User: The target is the protein with UniProt accession Q54MT0.

Target sequence: MRPISLRLHERPITQVLFNREGDLLFVAAKDKLVSLWYTTNGERIGSYQCGGVVYSIDVSQDSKYLITASADAKARVWDVSSGRQLDSTDFEVSARSIEFSQGDKQILVVTDQVMGCQAKIHVFDFDKDEVRKLNKSYTLPSPQCKITQATWGPLNKTIFASCEDGAVRIYCTEKRELIKTILDHNKLVTRIEWTKHRIMFMTCSKDGTAKLYDTKTLKLLRTFDTGRPINAAGISPLKPHVILGGGQSAESVTTTKVDASQFKVRFFHIVYGEELGGLIGHIGPVHSICFTPDGKTFATGGEEGLVQVNHLDESYFEFDDDLVYNPPVQH

Starting nanobody, numbered sequentially along the chain: QVQLVESGGGLVQPGGSLRLSCAASGFTFSKYAMTWVRQAPGKGPEWIAIIFSGGSTMYDDSTKGRFTISRDNAKNTLYLQMTSLKPEDTALYYCAKESWTYDESGQYEFDYRGPGTQVTVSS

Folding the sequences together gives this model.
């Protein structure tokens, strides 16, 4: 399979994201820009310019609204089709993570922890029919450590926060309080990814592992150990497959000792635990992976600013042949 | 060098129709997405529509259903068919090679665009 390469950004990619239809690809980067691309052929549609590094993005289910979280301490709402900024709100510190609730009625924002300011998890009402799109907010009790991401749990009844201390912290949205802490990683948790319908979730960590959990019971089902920091996972909605990506910071790589294999994305079967294959293409750490909702395309974004769009072929759908079940690793 | 020349503007009554043309040269027209943008007096630039090299289209909500973007790759020409015109459609209309960038200050940026053609809708 031969990827489409998108080479607009010259600074690290922070997130790649498909819309619900899968025909649009959004790319956020440290160059303060979100770019918009047509998935099928990789043609650029437009760009959204922020005032600081864009750490996180999300798009509404109707594909009409883009939300951005950036280092200039703003969350912004954009009209996808026109590119116009519709609203913004200011924080005291950088906004690090942003996500629409299921149904697009609320927006979840994480702000950074710095000297003198605790990390906060903010919840806003989203009012698409009003001039002010971002309204009425509350915060959840601070975990008193840096939060890398917050994401809505099933039916918006919970919020999951991935934390720098290796914990995943789970909050009840109705009671607005912490209800569970999972401390299974020994280094920063970089990302939480959901399976289709949110029946399972996967955590990624700088400890070199990804861990799969049952959402209802919070029981650890499987550990995937890659031996290198994992920054991102893409979970296929079509096959029981996961794609893991990461690697060491680009600043630790020298011109005489470049090992591009550490930046390959690696495919695993979720049930059998077997590695299915890998793709080399990035020359720096992979920071974001996303599947289209139909599972036929995925995108990867790297430290070097490269985005690759992979349209999957029959060889991908044949990965499962001759697999042997491996028992889950309990840690 | 990239050249884009718009034509087909003019004065038209509300409810009327116009077809704008954009003659392109200096690049392989069939390989690039093409965009229509307009700017009304006292307003910032407004993106209208894009047509991709493969023929797929996207439209701004304000013109969807009334405007149709099309291209003739044999003639290196981009078109905008406008119907049901309203006074608020009065603007200078530009074609652009490739996509737009919309900055936080509300300004559109285009690397390659033409001089524009005036459309005036009044009774």

All structures and binding effects discussed here are computed predictions, not laboratory measurements.

What does S99T in the nanobody's CDR3 do?

Model: Predicted binding is greatly improved, and this mutant becomes the baseline. The starting nanobody has no reliable placement, whereas Thr99 hydrogen-bonds to target Arg44 and the backbone of Ile45. It also rests against Ile45, so its extra methyl group may help seat the loop.

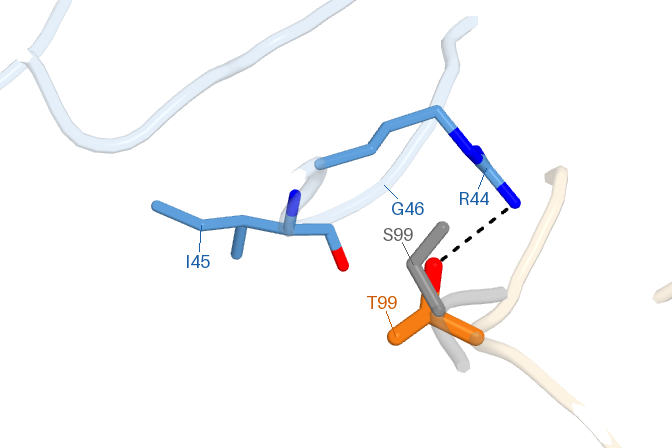
S99T beside target Arg44, Ile45 and Gly46, with the old side chain gray, the new one orange and target residues blue. Throughout, dashed lines are the polar contacts of just the one model drawn; only those that persist from model to model count as bonds in the text.

User: What about T99G/E104V/Y108A?

Model: Predicted binding is sharply reduced, with no dependable docking. Glycine removes the Thr99 side chain, and alanine removes Tyr108's packing and hydrogen bonds with target Ser82 and Arg84. Binder Glu104 only grazes the target, so the other losses seem likelier causes, though none is isolated.

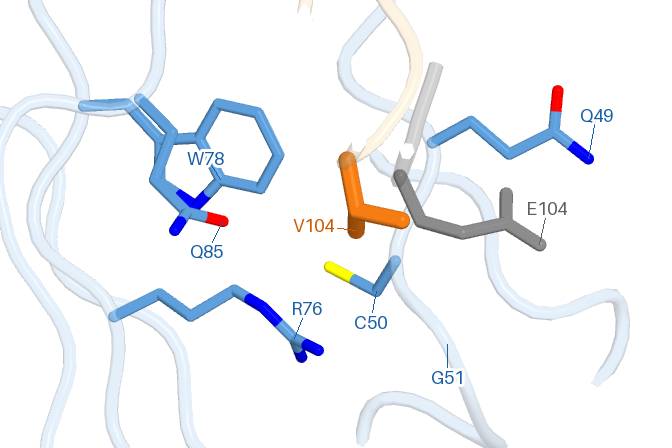
E104V with target Gln49, Cys50, Gly51 and Arg76.

User: And A33R/D103Y/E104H?

Model: This mutant has greatly reduced predicted binding and an uncertain placement. In the baseline, Ala33 of CDR1 brushes target Glu43, and Asp103 lies against target Gln49. Larger side chains may crowd these sites, but no single mutation can be blamed.

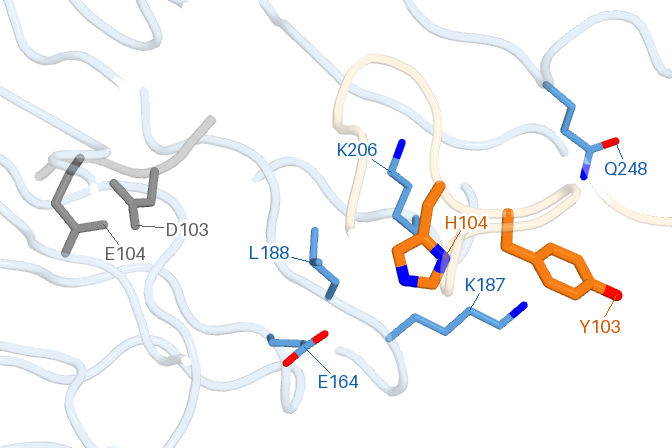
E104H and D103Y, with the old binder overlaid on the new pose, near target Glu164, Lys187, Leu188 and Lys206.

User: How does T99S/E109Y fare?

Model: Predicted binding is much reduced, and the pose is again unresolved. Binder Glu109 has no lasting target contact to lose, while T99S restores the starting serine. That reversal could suffice as an explanation, although Tyr109 may contribute.

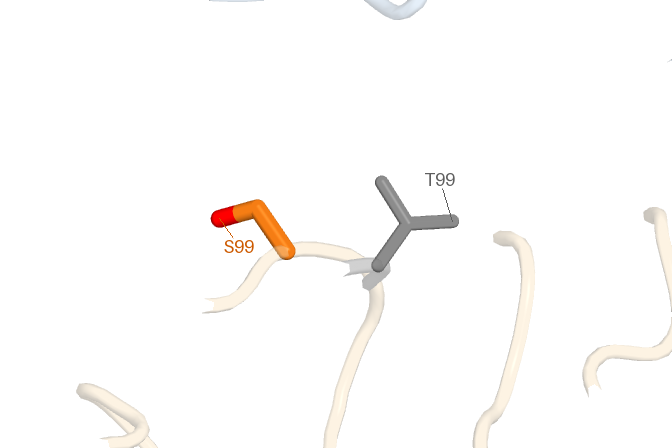
T99S, with the old binder overlaid on the new pose and no target residue near enough to draw.

User: What happens with I50T/S56Y/T99S?

Model: Predicted binding is improved, making this the baseline. Ser99 keeps hydrogen bonds to target Arg44 and Ile45. In CDR2, position 50 makes no steady contact before or after, and Tyr56, like the serine it replaces, only skims target Tyr38.

Elsewhere, the binder's Ala33 backbone gains a hydrogen bond to target Glu43. Target Arg84 switches its salt bridge from binder Glu46 to Asp60 and loses its packing with binder Tyr108. Since only I50T/S56Y separates this mutant from the start, that pair apparently makes Thr99 unnecessary, perhaps by adjusting how the nanobody sits.

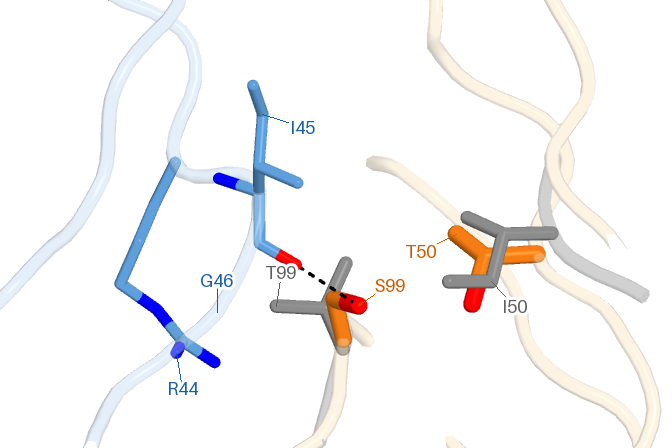
T99S and I50T, shown with target Arg44, Ile45 and Gly46.

User: What about Y56S/T101E/E109T?

Model: Predicted binding is strongly reduced, and no convincing pose emerges. The baseline's Thr101 sits against target Ser47, where a longer, charged glutamate may fit poorly. Tyr56's light contact with target Tyr38 is also at stake, so the cause remains uncertain.

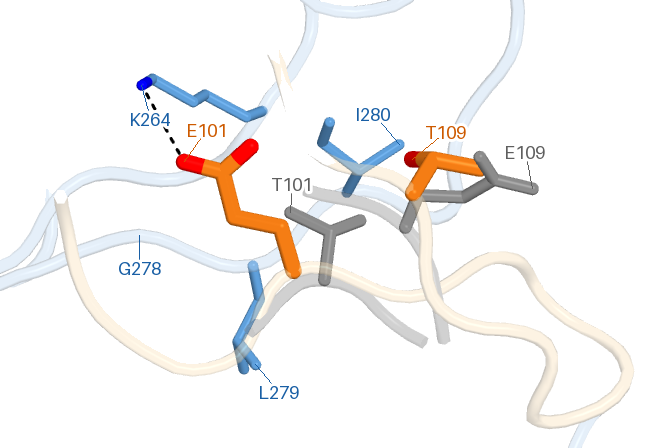
T101E and E109T, with the old binder overlaid on the new pose, near target Lys264, Gly278, Leu279 and Ile280.

User: What does S99T do on the current baseline?

Model: It leaves predicted binding essentially unchanged, so Ser99 stays. Threonine keeps serine's hydrogen bonds and adds packing against target Arg44 and Ile45, while binder Glu104 gains a salt bridge to target Arg76. These extra contacts bring no clear benefit, suggesting that either small hydroxyl side chain serves here.

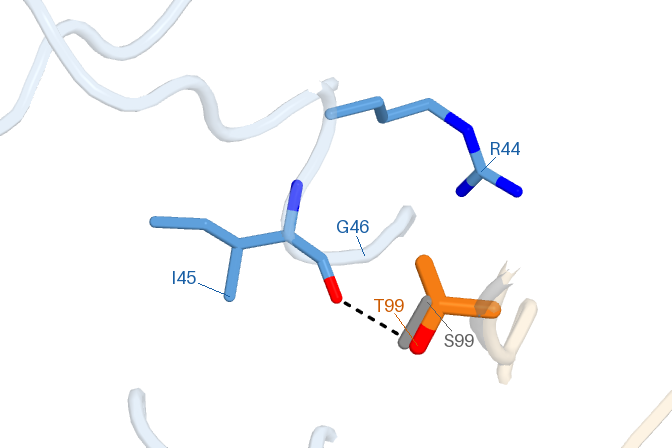
S99T next to target Arg44, Ile45 and Gly46.

User: And S99T/E104P?

Model: With this pair, predicted binding is reduced. Thr99 makes the same contacts as in the previous mutant, which points to E104P. Glu104 lies against target Gly51, near the like-charged Asp72, whereas Pro104 leans on target Gln49. Binder Ala33 also loses its hydrogen bond to target Glu43. In this background, proline's rigidity may cost more than removing the charge repulsion gains.

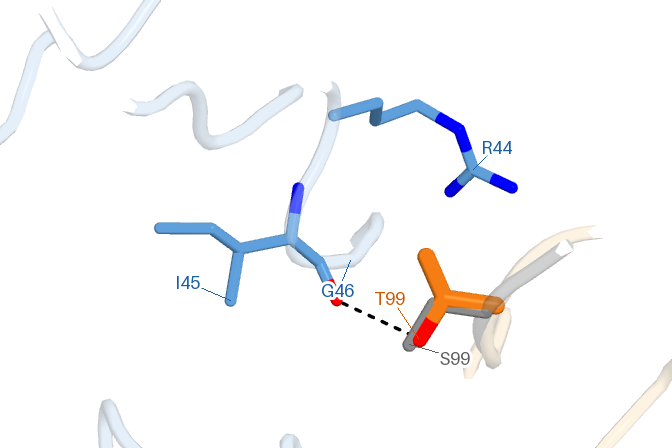
The S99T mutation with target Arg44, Ile45 and Gly46.

User: How about D103N/E109T?

Model: Predicted binding is improved, and both mutations enter the baseline. Asp103 hardly reaches target Gln49, but Asn103 packs against it. Position 109 has no persistent contact either way. A neutral amide may suit Gln49 better, or shedding negative charge may help the loop, but the mutations' effects cannot be separated.

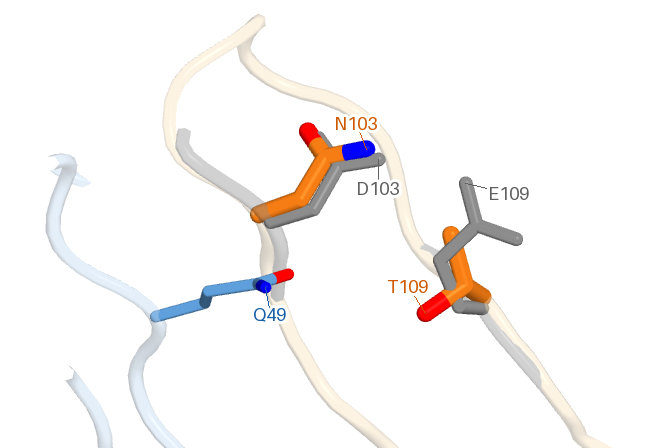
D103N and E109T, shown with target Gln49.

User: What comes of F52Y/E104H?

Model: The result is reduced predicted binding. Tyr52 keeps phenylalanine's packing against target Tyr38, Glu43 and Ile45 and adds a hydrogen bond to the Ile45 backbone. His104 retains the backbone pairing with target Gln49 and the contact with Cys50, adds Gly51, and removes the repulsion with Asp72. Binder Tyr108 also regains packing with target Arg84. These contacts look favorable and do not explain the decline.

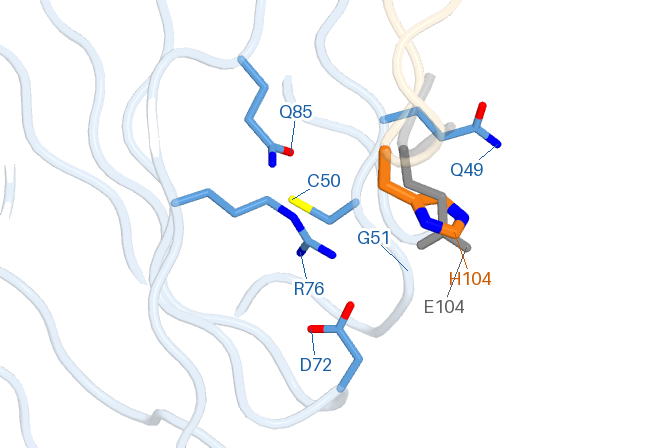
E104H among target Gln49, Cys50, Gly51 and Asp72.

User: And F52M alone?

Model: Predicted binding is about unchanged, and the baseline keeps Phe52. Methionine still covers target Tyr38 and Glu43 but loses Ile45, while binder Met58 loses contact with target Ser81. A flexible hydrophobic side chain apparently can stand in for the ring.

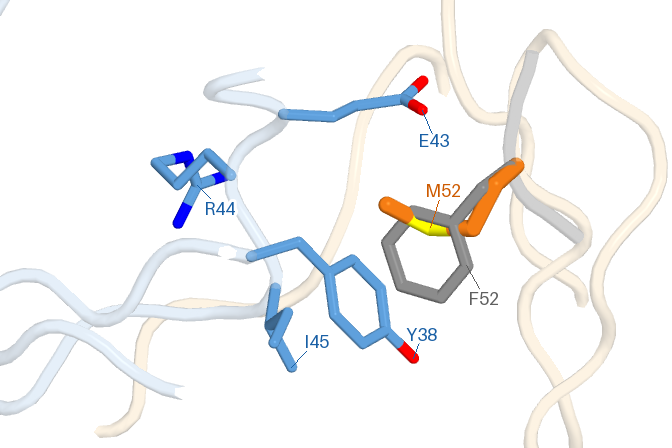
F52M beside target Tyr38, Glu43, Arg44 and Ile45.

User: What does Y56S/S99V/E104P do?

Model: Predicted binding is probably reduced, so the baseline holds. Val99 nestles against target Arg44, Ile45 and Gly46, but it has no hydroxyl, and Ser99's hydrogen bonds disappear. So does the bond from binder Trp100's backbone to target Arg44. Ser56 gives up tyrosine's packing with target Tyr38, and Pro104, lacking a backbone NH, loses the pairing with target Gln49.

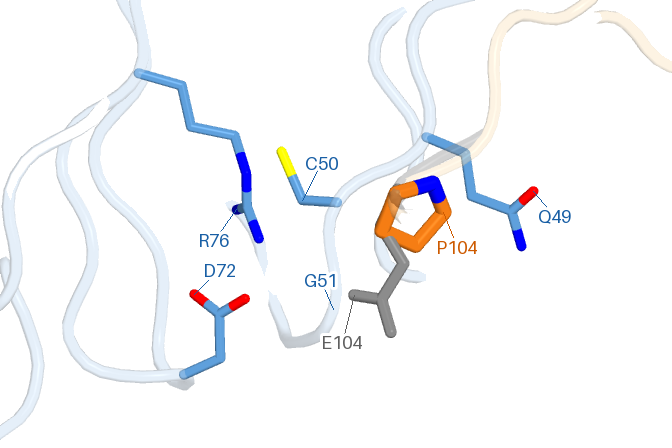
E104P near target Gln49, Cys50, Gly51 and Asp72.

User: What about Y56S/T101I/E104P?

Model: Predicted binding stays roughly level, and the baseline is kept. Ile101 rests on target Ser47 as threonine does, suggesting that this position needs no hydroxyl. Ser56 makes only glancing contact with target Tyr38, and Pro104 touches target Gln49 and Cys50 without the backbone bond. Those losses are either minor or offset.

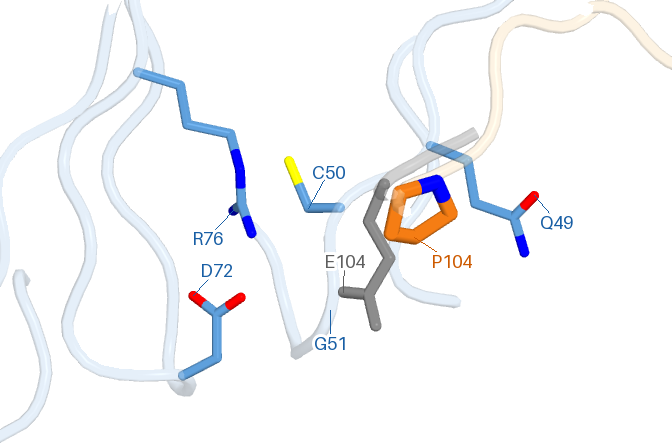
E104P with target Gln49, Cys50, Asp72 and Arg76.

User: And Y56S/S99T/E104P?

Model: Predicted binding is effectively unchanged, so these mutations are not adopted. Ser56 and Pro104 behave as in the previous mutant, while Thr99 preserves the hydrogen bonds to target Arg44 and Ile45. Only position 99 distinguishes this from Y56S/S99V/E104P. Threonine and valine are similar in shape, so the missing hydroxyl plausibly explains that mutant's probable decline.

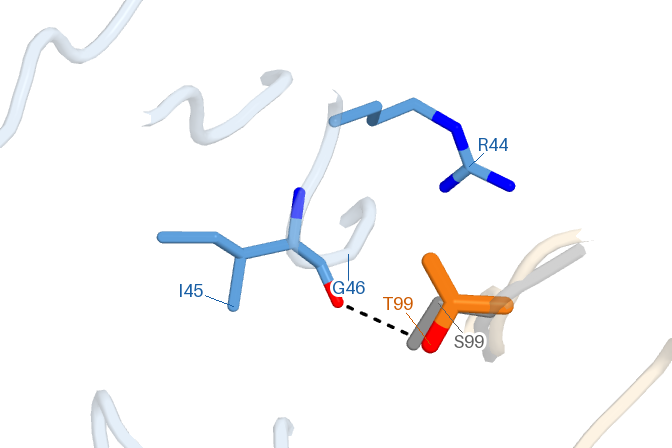
S99T alongside target Arg44, Ile45 and Gly46.

User: Which design is best overall, and what does this target want from a binder?

Model: The best carries I50T/S56Y/D103N/E109T, with a confidently modelled interface and greatly improved predicted binding over the start.

Its sequence is: QVQLVESGGGLVQPGGSLRLSCAASGFTFSKYAMTWVRQAPGKGPEWIATIFSGGYTMYDDSTKGRFTISRDNAKNTLYLQMTSLKPEDTALYYCAKESWTYNESGQYTFDYRGPGTQVTVSS

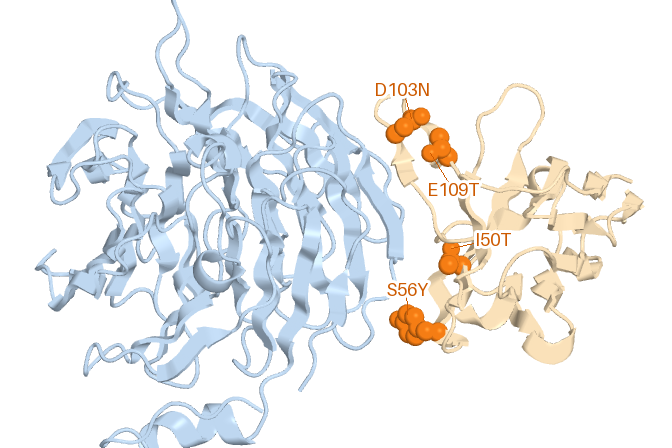
The final complex, with the target pale blue, the binder pale orange and side chains that differ from the start as orange spheres.

The predictions favor a CDR3 that runs along target residues Arg44 to Cys50, with binder Trp100, Tyr102 and Glu104 pairing backbone to backbone with target Ser47 and Gln49. They favor serine or threonine at 99, an uncharged threonine or isoleucine at 101, and Asn103 together with Thr109.

Around that loop, binder Trp47, Trp100, Tyr102 and Tyr108 cover the target's Ser82 to Arg84 loop with aromatic rings, and binder Asp60 pairs with Arg84, though none is tested alone. In CDR2, phenylalanine or methionine at 52 suits the patch around target Tyr38, and Thr50 with Tyr56 helps, although Ser56 is tolerated in some combinations.

The predictions argue against combinations that remove the hydroxyl at 99 or the ring at 108, put glutamate at 101, or add bulk at 33 and 103. Replacing Glu104 never features in an improved mutant, despite its nearness to target Asp72, and added contacts alone do not ensure better predicted binding.